Antibody Fv variants against an anti-sigma factor antagonist

The surface covered by this antibody Fv consisted of strands, a neighboring helix and the C-terminal loop of an anti-sigma factor antagonist from Actinomycetes. It mixed hydrophobic side chains with charged ones, mostly arginines.

Target sequence: MSETTERPLRPGGLAIRSGAVGSLVLVRLSGALDLATADDLADVLDTQLRTGRDIVLDCTGLDFMAVVGMSLMLGTHRAARAKGRRLIVVTGGNRAVLRPLSVTRVDVLLHLAASIDDACAELSGLAPGSRG

Starting Fv: VH: EVQLQQSGPELVQPGASVKISCKTSGYTFTDHKIHWVKQSHGKSLEWIGGINPEDGDTSYKQSFKDKATLTVDKSSSTAYMELNSLTSEDSAVYYCATSRFDYWGQGTLVTVSA VL: DILLTQSPAILSVSPGERVSFSCRASQSVLPLLHWFQQRINGSPRLLIEYVSFSASGIPSRFSGSGSGTDFTLTINSVESEDIADYYCQQTLLTPPTFGSGTKLEIK

Predicted complex (target, then binder):
């Protein structure tokens, strides 16, 4: 929409914010997860896998997710399990994430959660819904 | 832009009931829970309960189970809290907030006077 | 219920000073500890969520940290608009609970 002539060569993209908290790391995304941005996320996830923490990947802020993003999630899921750790993907009600996962059936191969709070409670051994 | 607009201040007598509205806009109403929070004058914030607009499922702090009733109207994207059997201890500002407490209504002052 | 104890009740600082707010939880709530600002006559405003993540639109002078049951909100250079009450909140267990609050005053 704002197609003024001052657009940079690679406009938009993916914002990644991460923070380690105890035995887990939150990795929070906003923007587009596509072929142009997937390597940035892969680097962050590789780093976090080496630390041996469970990963909570917050996808509620994504506007778009391409197949390469789903492949990266599956690869990270498998790498985490190989180390006795978990990847939990937080989707909330974000249809930009839920729809591609459902159409490809990647949703049945991943551990999904409705919120960061739910994901963290599961990692702590608490039942879903025991929190407010 | 996400907005939560609450109904105006209420002056009521002890024993009465009041129903506070919280009209939402700027997001899909059924995608997020609505929380209700009480703040007595000069005191901290106290969670009352929450409601999932998708299915109407509610949760309440134990002390509010017999005091508050949470409902929603999907057609108007509005959440409601009814407070019954009001006493002076119920005089407070009441807030609604979205599921992550990142958006809040402006507050509704309830004053219970003899 | 998880008790959140904030200290001190009042912080009084000069403009430009660094200030830290303390919140102690009765049990670990990591990482589900959040911070709110409430100006006089205002609604609570989310500042920091999940210990250290700034909410949308929050100035960079606000930061959060924590370990175990001890959590800290820091303003690295206080401005006059920061005069407010500050609350911590946990969302690990129902009911979610708020701390008693710390009032920030500017000398």
């Amino acid at each position: 929409m704002s197609e003024t002539t001052e657009r940079p060569l690679r406009p938009g993209g993916l914002a990644i914010r991460s923070g380690a908290v105890g035995s887990l790391v939150l990795v929070r995304l906003s923007g587009a997860l596509d072929l142009a941005t997937a390597d940035d996320l892969a680097d962050v996830l590789d780093t976090q896998l080496r630390t041996g923490r469970d990963i909570v990947l917050d996808c509620t802020g994504l506007d778009f997710m391409a197949v390469v993003g789903m492949s990266l999630m599956l690869g990270t899921h498998r790498a985490a399990r190989a180390k006795g750790r978990r990847l939990i993907v937080v989707t909330g009600g974000n249809r930009a994430v839920l729809r591609p996962l459902s159409v490809t059936r990647v949703d049945v191969l991943l551990h999904l959660a409705a919120s960061i709070d739910d994901a963290c409670a599961e990692l702590s051994g608490l039942a879903p819904g025991s929190r407010g | 832009e996400v907005q939560l607009q609450q109904s105006g201040p209420e002056l009521v007598q002890p024993g009465a009931s009041v129903k506070i509205s919280c009209k939402t806009s700027g997001y899909t109403f059924t995608d997020h829970k609505i929380h209700w929070v009480k703040q007595s004058h000069g005191k901290s914030l106290e969670w009352i309960g929450g409601i999932n607009p998708e299915d109407g499922d509610t949760s309440y702090k134990q002390s509010f189970k017999d005091k508050a009733t949470l409902t929603v109207d999907k057609s108007s994207s509005t959440a409601y809290m009814e407070l019954n059997s009001l006493t002076s201890e119920d005089s407070a500002v009441y807030y609604c907030a979205t599921s992550r407490f990142d958006y809040w209504g402006q507050g509704t002052l309830v004053t219970v006077s003899a | 219920d998880i008790l959140l104890t904030q200290s001190p009740a009042i912080l009084s600082v000069s403009p430009g000073e660094r200030v830290s707010f303390s919140c102690r939880a009765s049990q670990s709530v990591l990482p589900l500890l959040h911070w709110f600002q409430q100006r006089i006559n205002g609604s609570p405003r989310l500042l920091i969520e999940y210990v250290s993540f700034s909410a949308s639109g929050i100035p960079s002078r606000f930061s959060g940290s924590g370990s175990g049951t001890d959590f800290t909100l820091t303003i690295n250079s206080v401005e006059s608009e920061d005069i407010a009450d500050y609350y911590c909140q946990q969302t690990l267990l129902t009911p979610p609970t708020f701390g008693s609050g710390t009032k920030l005053e500017i000398k």

All structures and outcomes here were computed rather than measured, with each mutation's effect inferred from how a prediction rated the interface. Numbering is sequential along each chain. Binder residues are marked heavy or light, and "the template" means the best design up to that point.

R to L at position 100 of the heavy chain was disfavored by the calculation. This CDR-H3 arginine had sat near the like charge of target R28. Leucine removed that pairing, rested against target R131 and made a backbone hydrogen bond with it, while light T91 also packed there. These apparent gains did not explain the result, and arginine stayed.

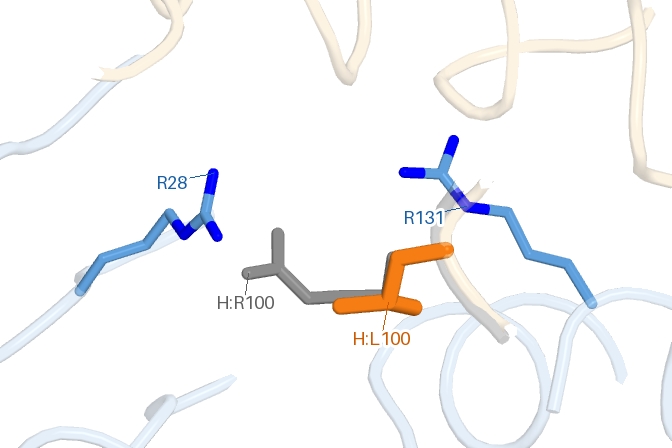
Heavy R to L at position 100, with the old side chain gray, the new one orange, and target R28 and R131 blue. Here and below, any dashes link polar atoms that lie close in one sampled model; some don't hold up in repeat predictions, and the text doesn't count them.

For P to W at position 31 of the light chain, the predicted effect was strongly negative. The CDR-L1 proline had nestled against target V21, L24 and C120. With tryptophan, the Fv could not be placed reliably, perhaps because the indole was too bulky for that space.

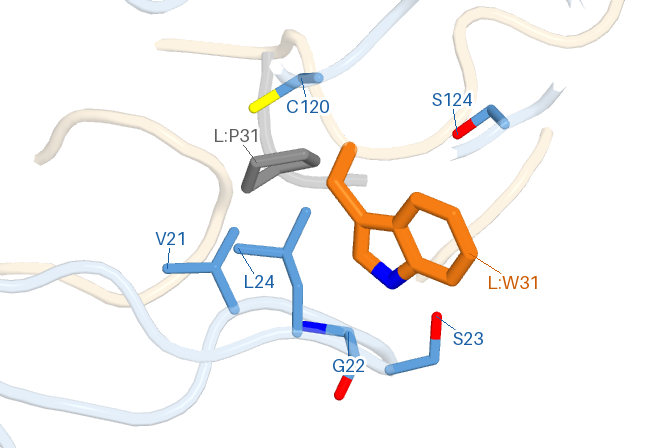
Light P to W at position 31, with target V21, L24, C120 and S124.

The calculation also heavily disfavored L to H at position 32 of the light chain. Leucine had lain against target D117 and C120 on the helix, whereas the histidine design had no dependable binding geometry. A polar ring was probably a poor substitute for aliphatic packing.

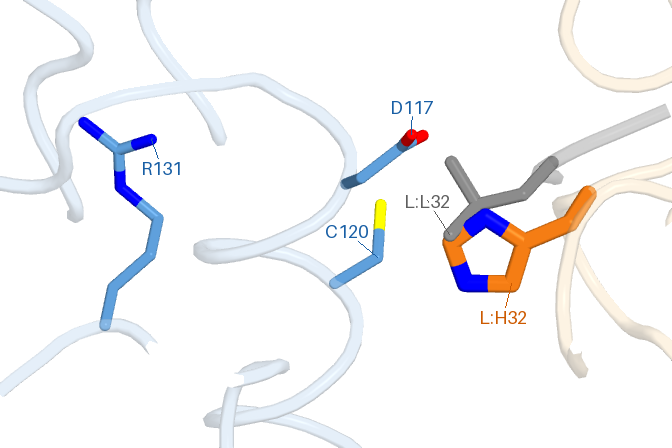
Light L to H at position 32, with target D117, C120 and R131.

Y to D at position 50 of the light chain had a large negative predicted effect. This CDR-L2 tyrosine had touched target L26, R28 and I116 and hydrogen-bonded to target D117. No trustworthy arrangement emerged for aspartate, which lacks the ring and would presumably face a like charge in target D117.

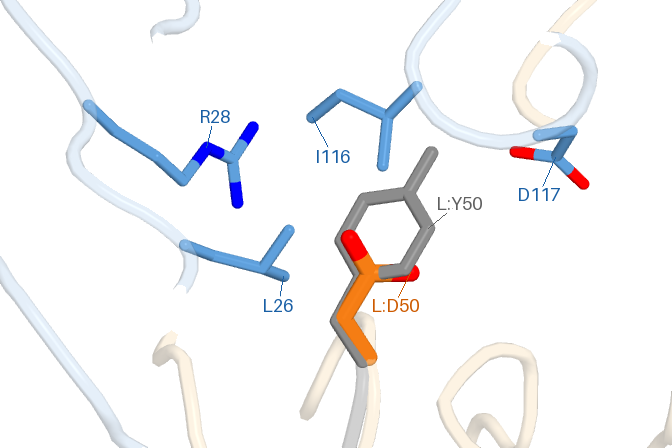
Light Y to D at position 50, overlaid on the template's pose, with target L26, R28, I116 and D117.

S to I at position 52 of the light chain was strongly favored, and this design became the template. Serine had made no consistent contact, but isoleucine reached from CDR-L2 to target G19 and V21. Covering that nonpolar stretch of strand apparently outweighed the contacts lost between light L30 and target V21 and between light F53 and target G19.

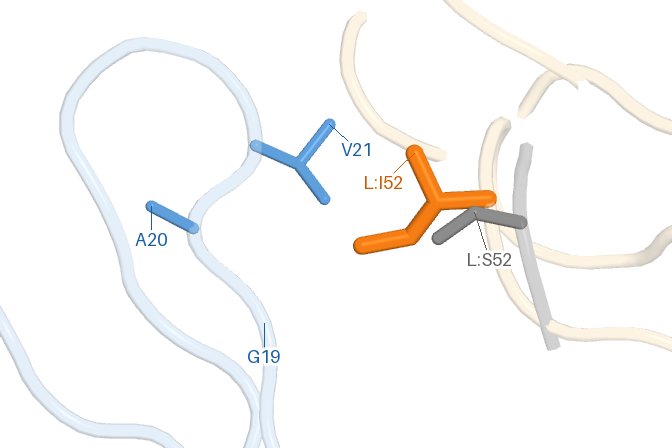
Light S to I at position 52, with target G19, A20 and V21.

H to R at position 35 of the heavy chain left the prediction essentially unchanged and was not kept. Both residues at this CDR-H1 site only grazed target G132, so the longer, charged side chain seemed to find nothing new.

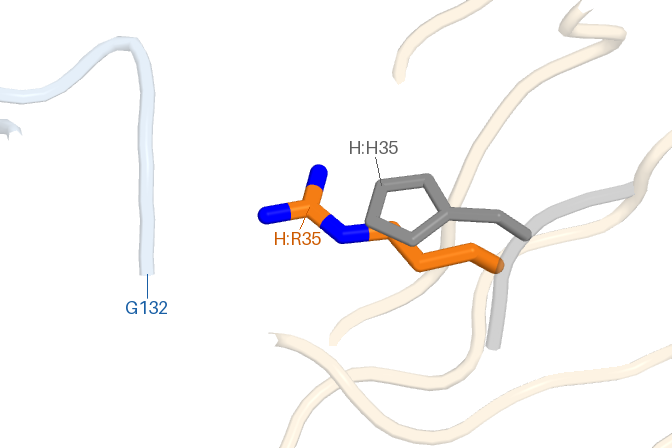
Heavy H to R at position 35, with target G132.

A to I at position 55 of the light chain was likewise neutral, so alanine remained. Neither residue engaged the target consistently, suggesting that hydrophobic bulk in CDR-L2 offered little without a surface to meet.

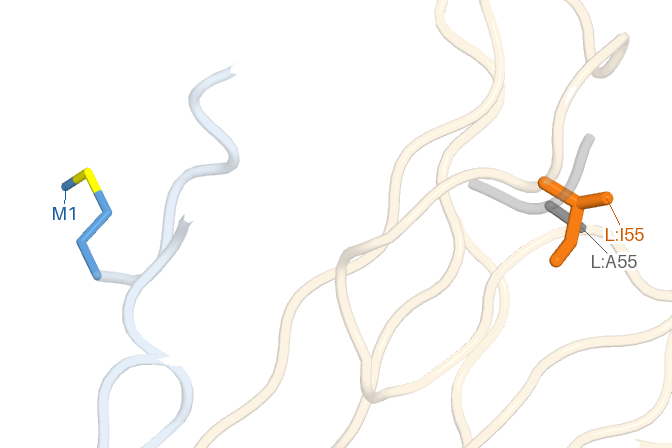
Light A to I at position 55, with target M1.

The predicted effect of P to A at position 31 of the light chain was positive, and the mutation joined light I52 in the template. Alanine still touched target V21 but gave up target L24 and C120. Meanwhile light L30 settled against target C120 and S124, and light Y50 traded packing with target L26 for target D117. Removing the rigid proline ring may have let the loop seat more comfortably.

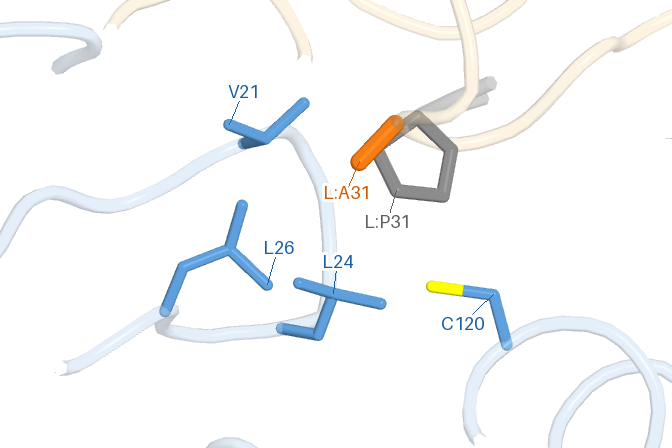
Light P to A at position 31, with target V21, L24, L26 and C120.

Y to H at position 50 of the light chain was sharply disfavored. Histidine preserved the hydrogen bond to target D117 and the contact with target I116, but no longer packed against target R28 or D117. Farther away, light T94 lost its hydrogen bonds to the backbone of target R131 and G132. Tyrosine therefore seemed to matter for its larger ring as well as any hydrogen bonding.

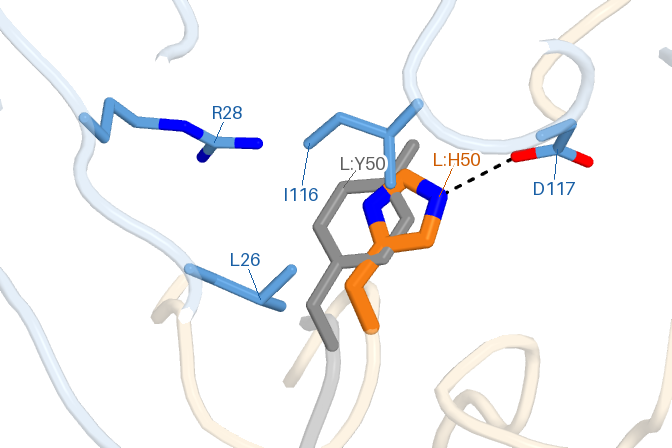
Light Y to H at position 50, with target L26, R28, I116 and D117.

Repeated on the updated template, Y to D at position 50 of the light chain again had a strongly negative predicted effect. Tyrosine's contacts with target R28, I116 and D117 gave way to an uncertain placement of the Fv. The improvements nearby had evidently not made it dispensable.

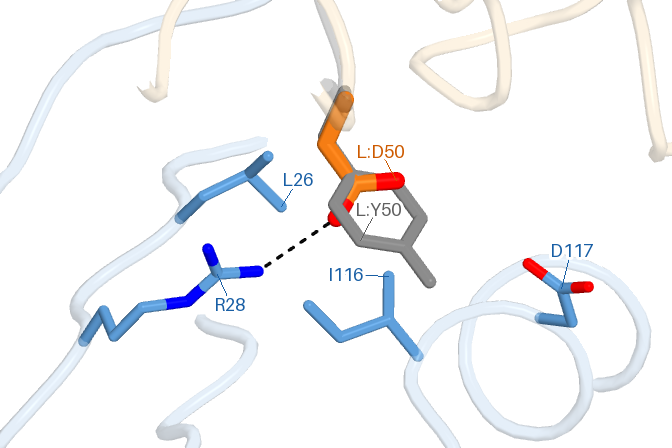
Light Y to D at position 50, with target L26, R28, I116 and D117.

The calculation was indifferent to S to N at position 54 of the light chain, and serine was retained. Both residues made a backbone hydrogen bond with target R17, an interaction that likely depended little on the side chain.

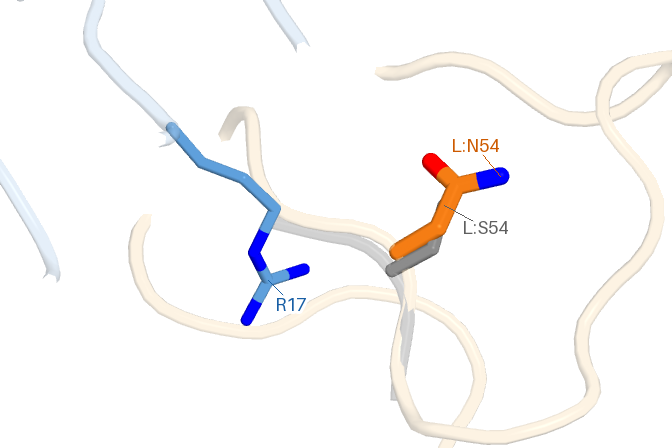
Light S to N at position 54, with target R17.

F to E at position 53 of the light chain was heavily disfavored. Phenylalanine had lain across target R17, L26 and R28. Glutamate formed a salt bridge with target R17 but left target L26, and the design lost both the salt bridge from light E49 to target R28 and the backbone hydrogen bond at light S54. The new charge pair apparently could not repay those losses.

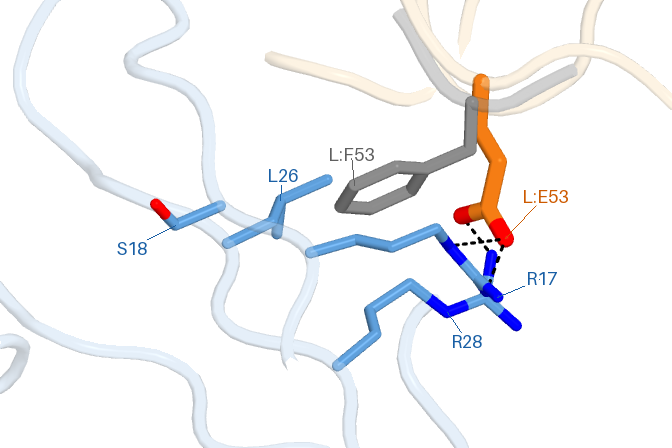
Light F to E at position 53, with target R17, S18, L26 and R28.

With F to M at position 53 of the light chain, the predicted effect was negative. Methionine kept phenylalanine's partners and added target S18, although light T94 stopped packing against target G132. The contacts gave no clear explanation, but a flat, rigid ring may suit the target's arginines better than a flexible chain does.

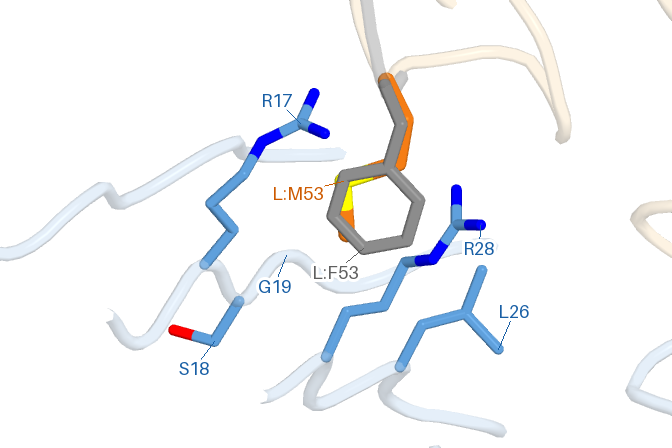
Light F to M at position 53, with target R17, S18, L26 and R28.

L to S at position 30 of the light chain was favored and carried forward. Leucine had leaned on target C120 and S124, whereas serine merely brushed these and target V21 and L24. Light Y50 regained target L26. Less bulk in CDR-L1 may have eased the fit, though the contacts alone did not establish why.

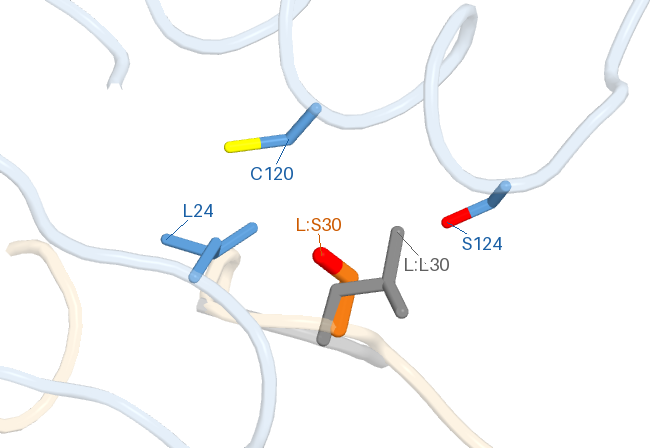
Light L to S at position 30, with target L24, C120 and S124.

The best design overall combined light S30, A31 and I52, and the calculation strongly favored it over the starting Fv.

Final Fv: VH: EVQLQQSGPELVQPGASVKISCKTSGYTFTDHKIHWVKQSHGKSLEWIGGINPEDGDTSYKQSFKDKATLTVDKSSSTAYMELNSLTSEDSAVYYCATSRFDYWGQGTLVTVSA VL: DILLTQSPAILSVSPGERVSFSCRASQSVSALLHWFQQRINGSPRLLIEYVIFSASGIPSRFSGSGSGTDFTLTINSVESEDIADYYCQQTLLTPPTFGSGTKLEIK

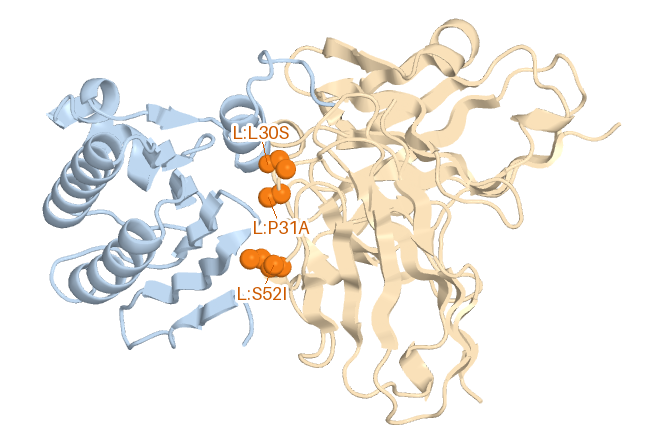
The whole final complex, with the target pale blue, the binder pale orange and side chains that differ from the start as orange spheres.

Against this target, the predictions favored an interface carried by the light chain. They preferred tyrosine at light 50 to span strand and helix, phenylalanine at light 53 across target R17, L26 and R28, a branched hydrophobic residue at light 52 over target G19 and V21, and leucine at light 32. Small residues suited light 30 and 31. The light E49 salt bridge and the contacts of light 91 to 94 with the target's helix and tail completed the interface, but those positions were never varied.

The changes to avoid were a bulky ring at light 31, histidine at light 32 or 50, an acid in place of either CDR-L2 aromatic and, less severely, methionine at light 53 or leucine at heavy 100.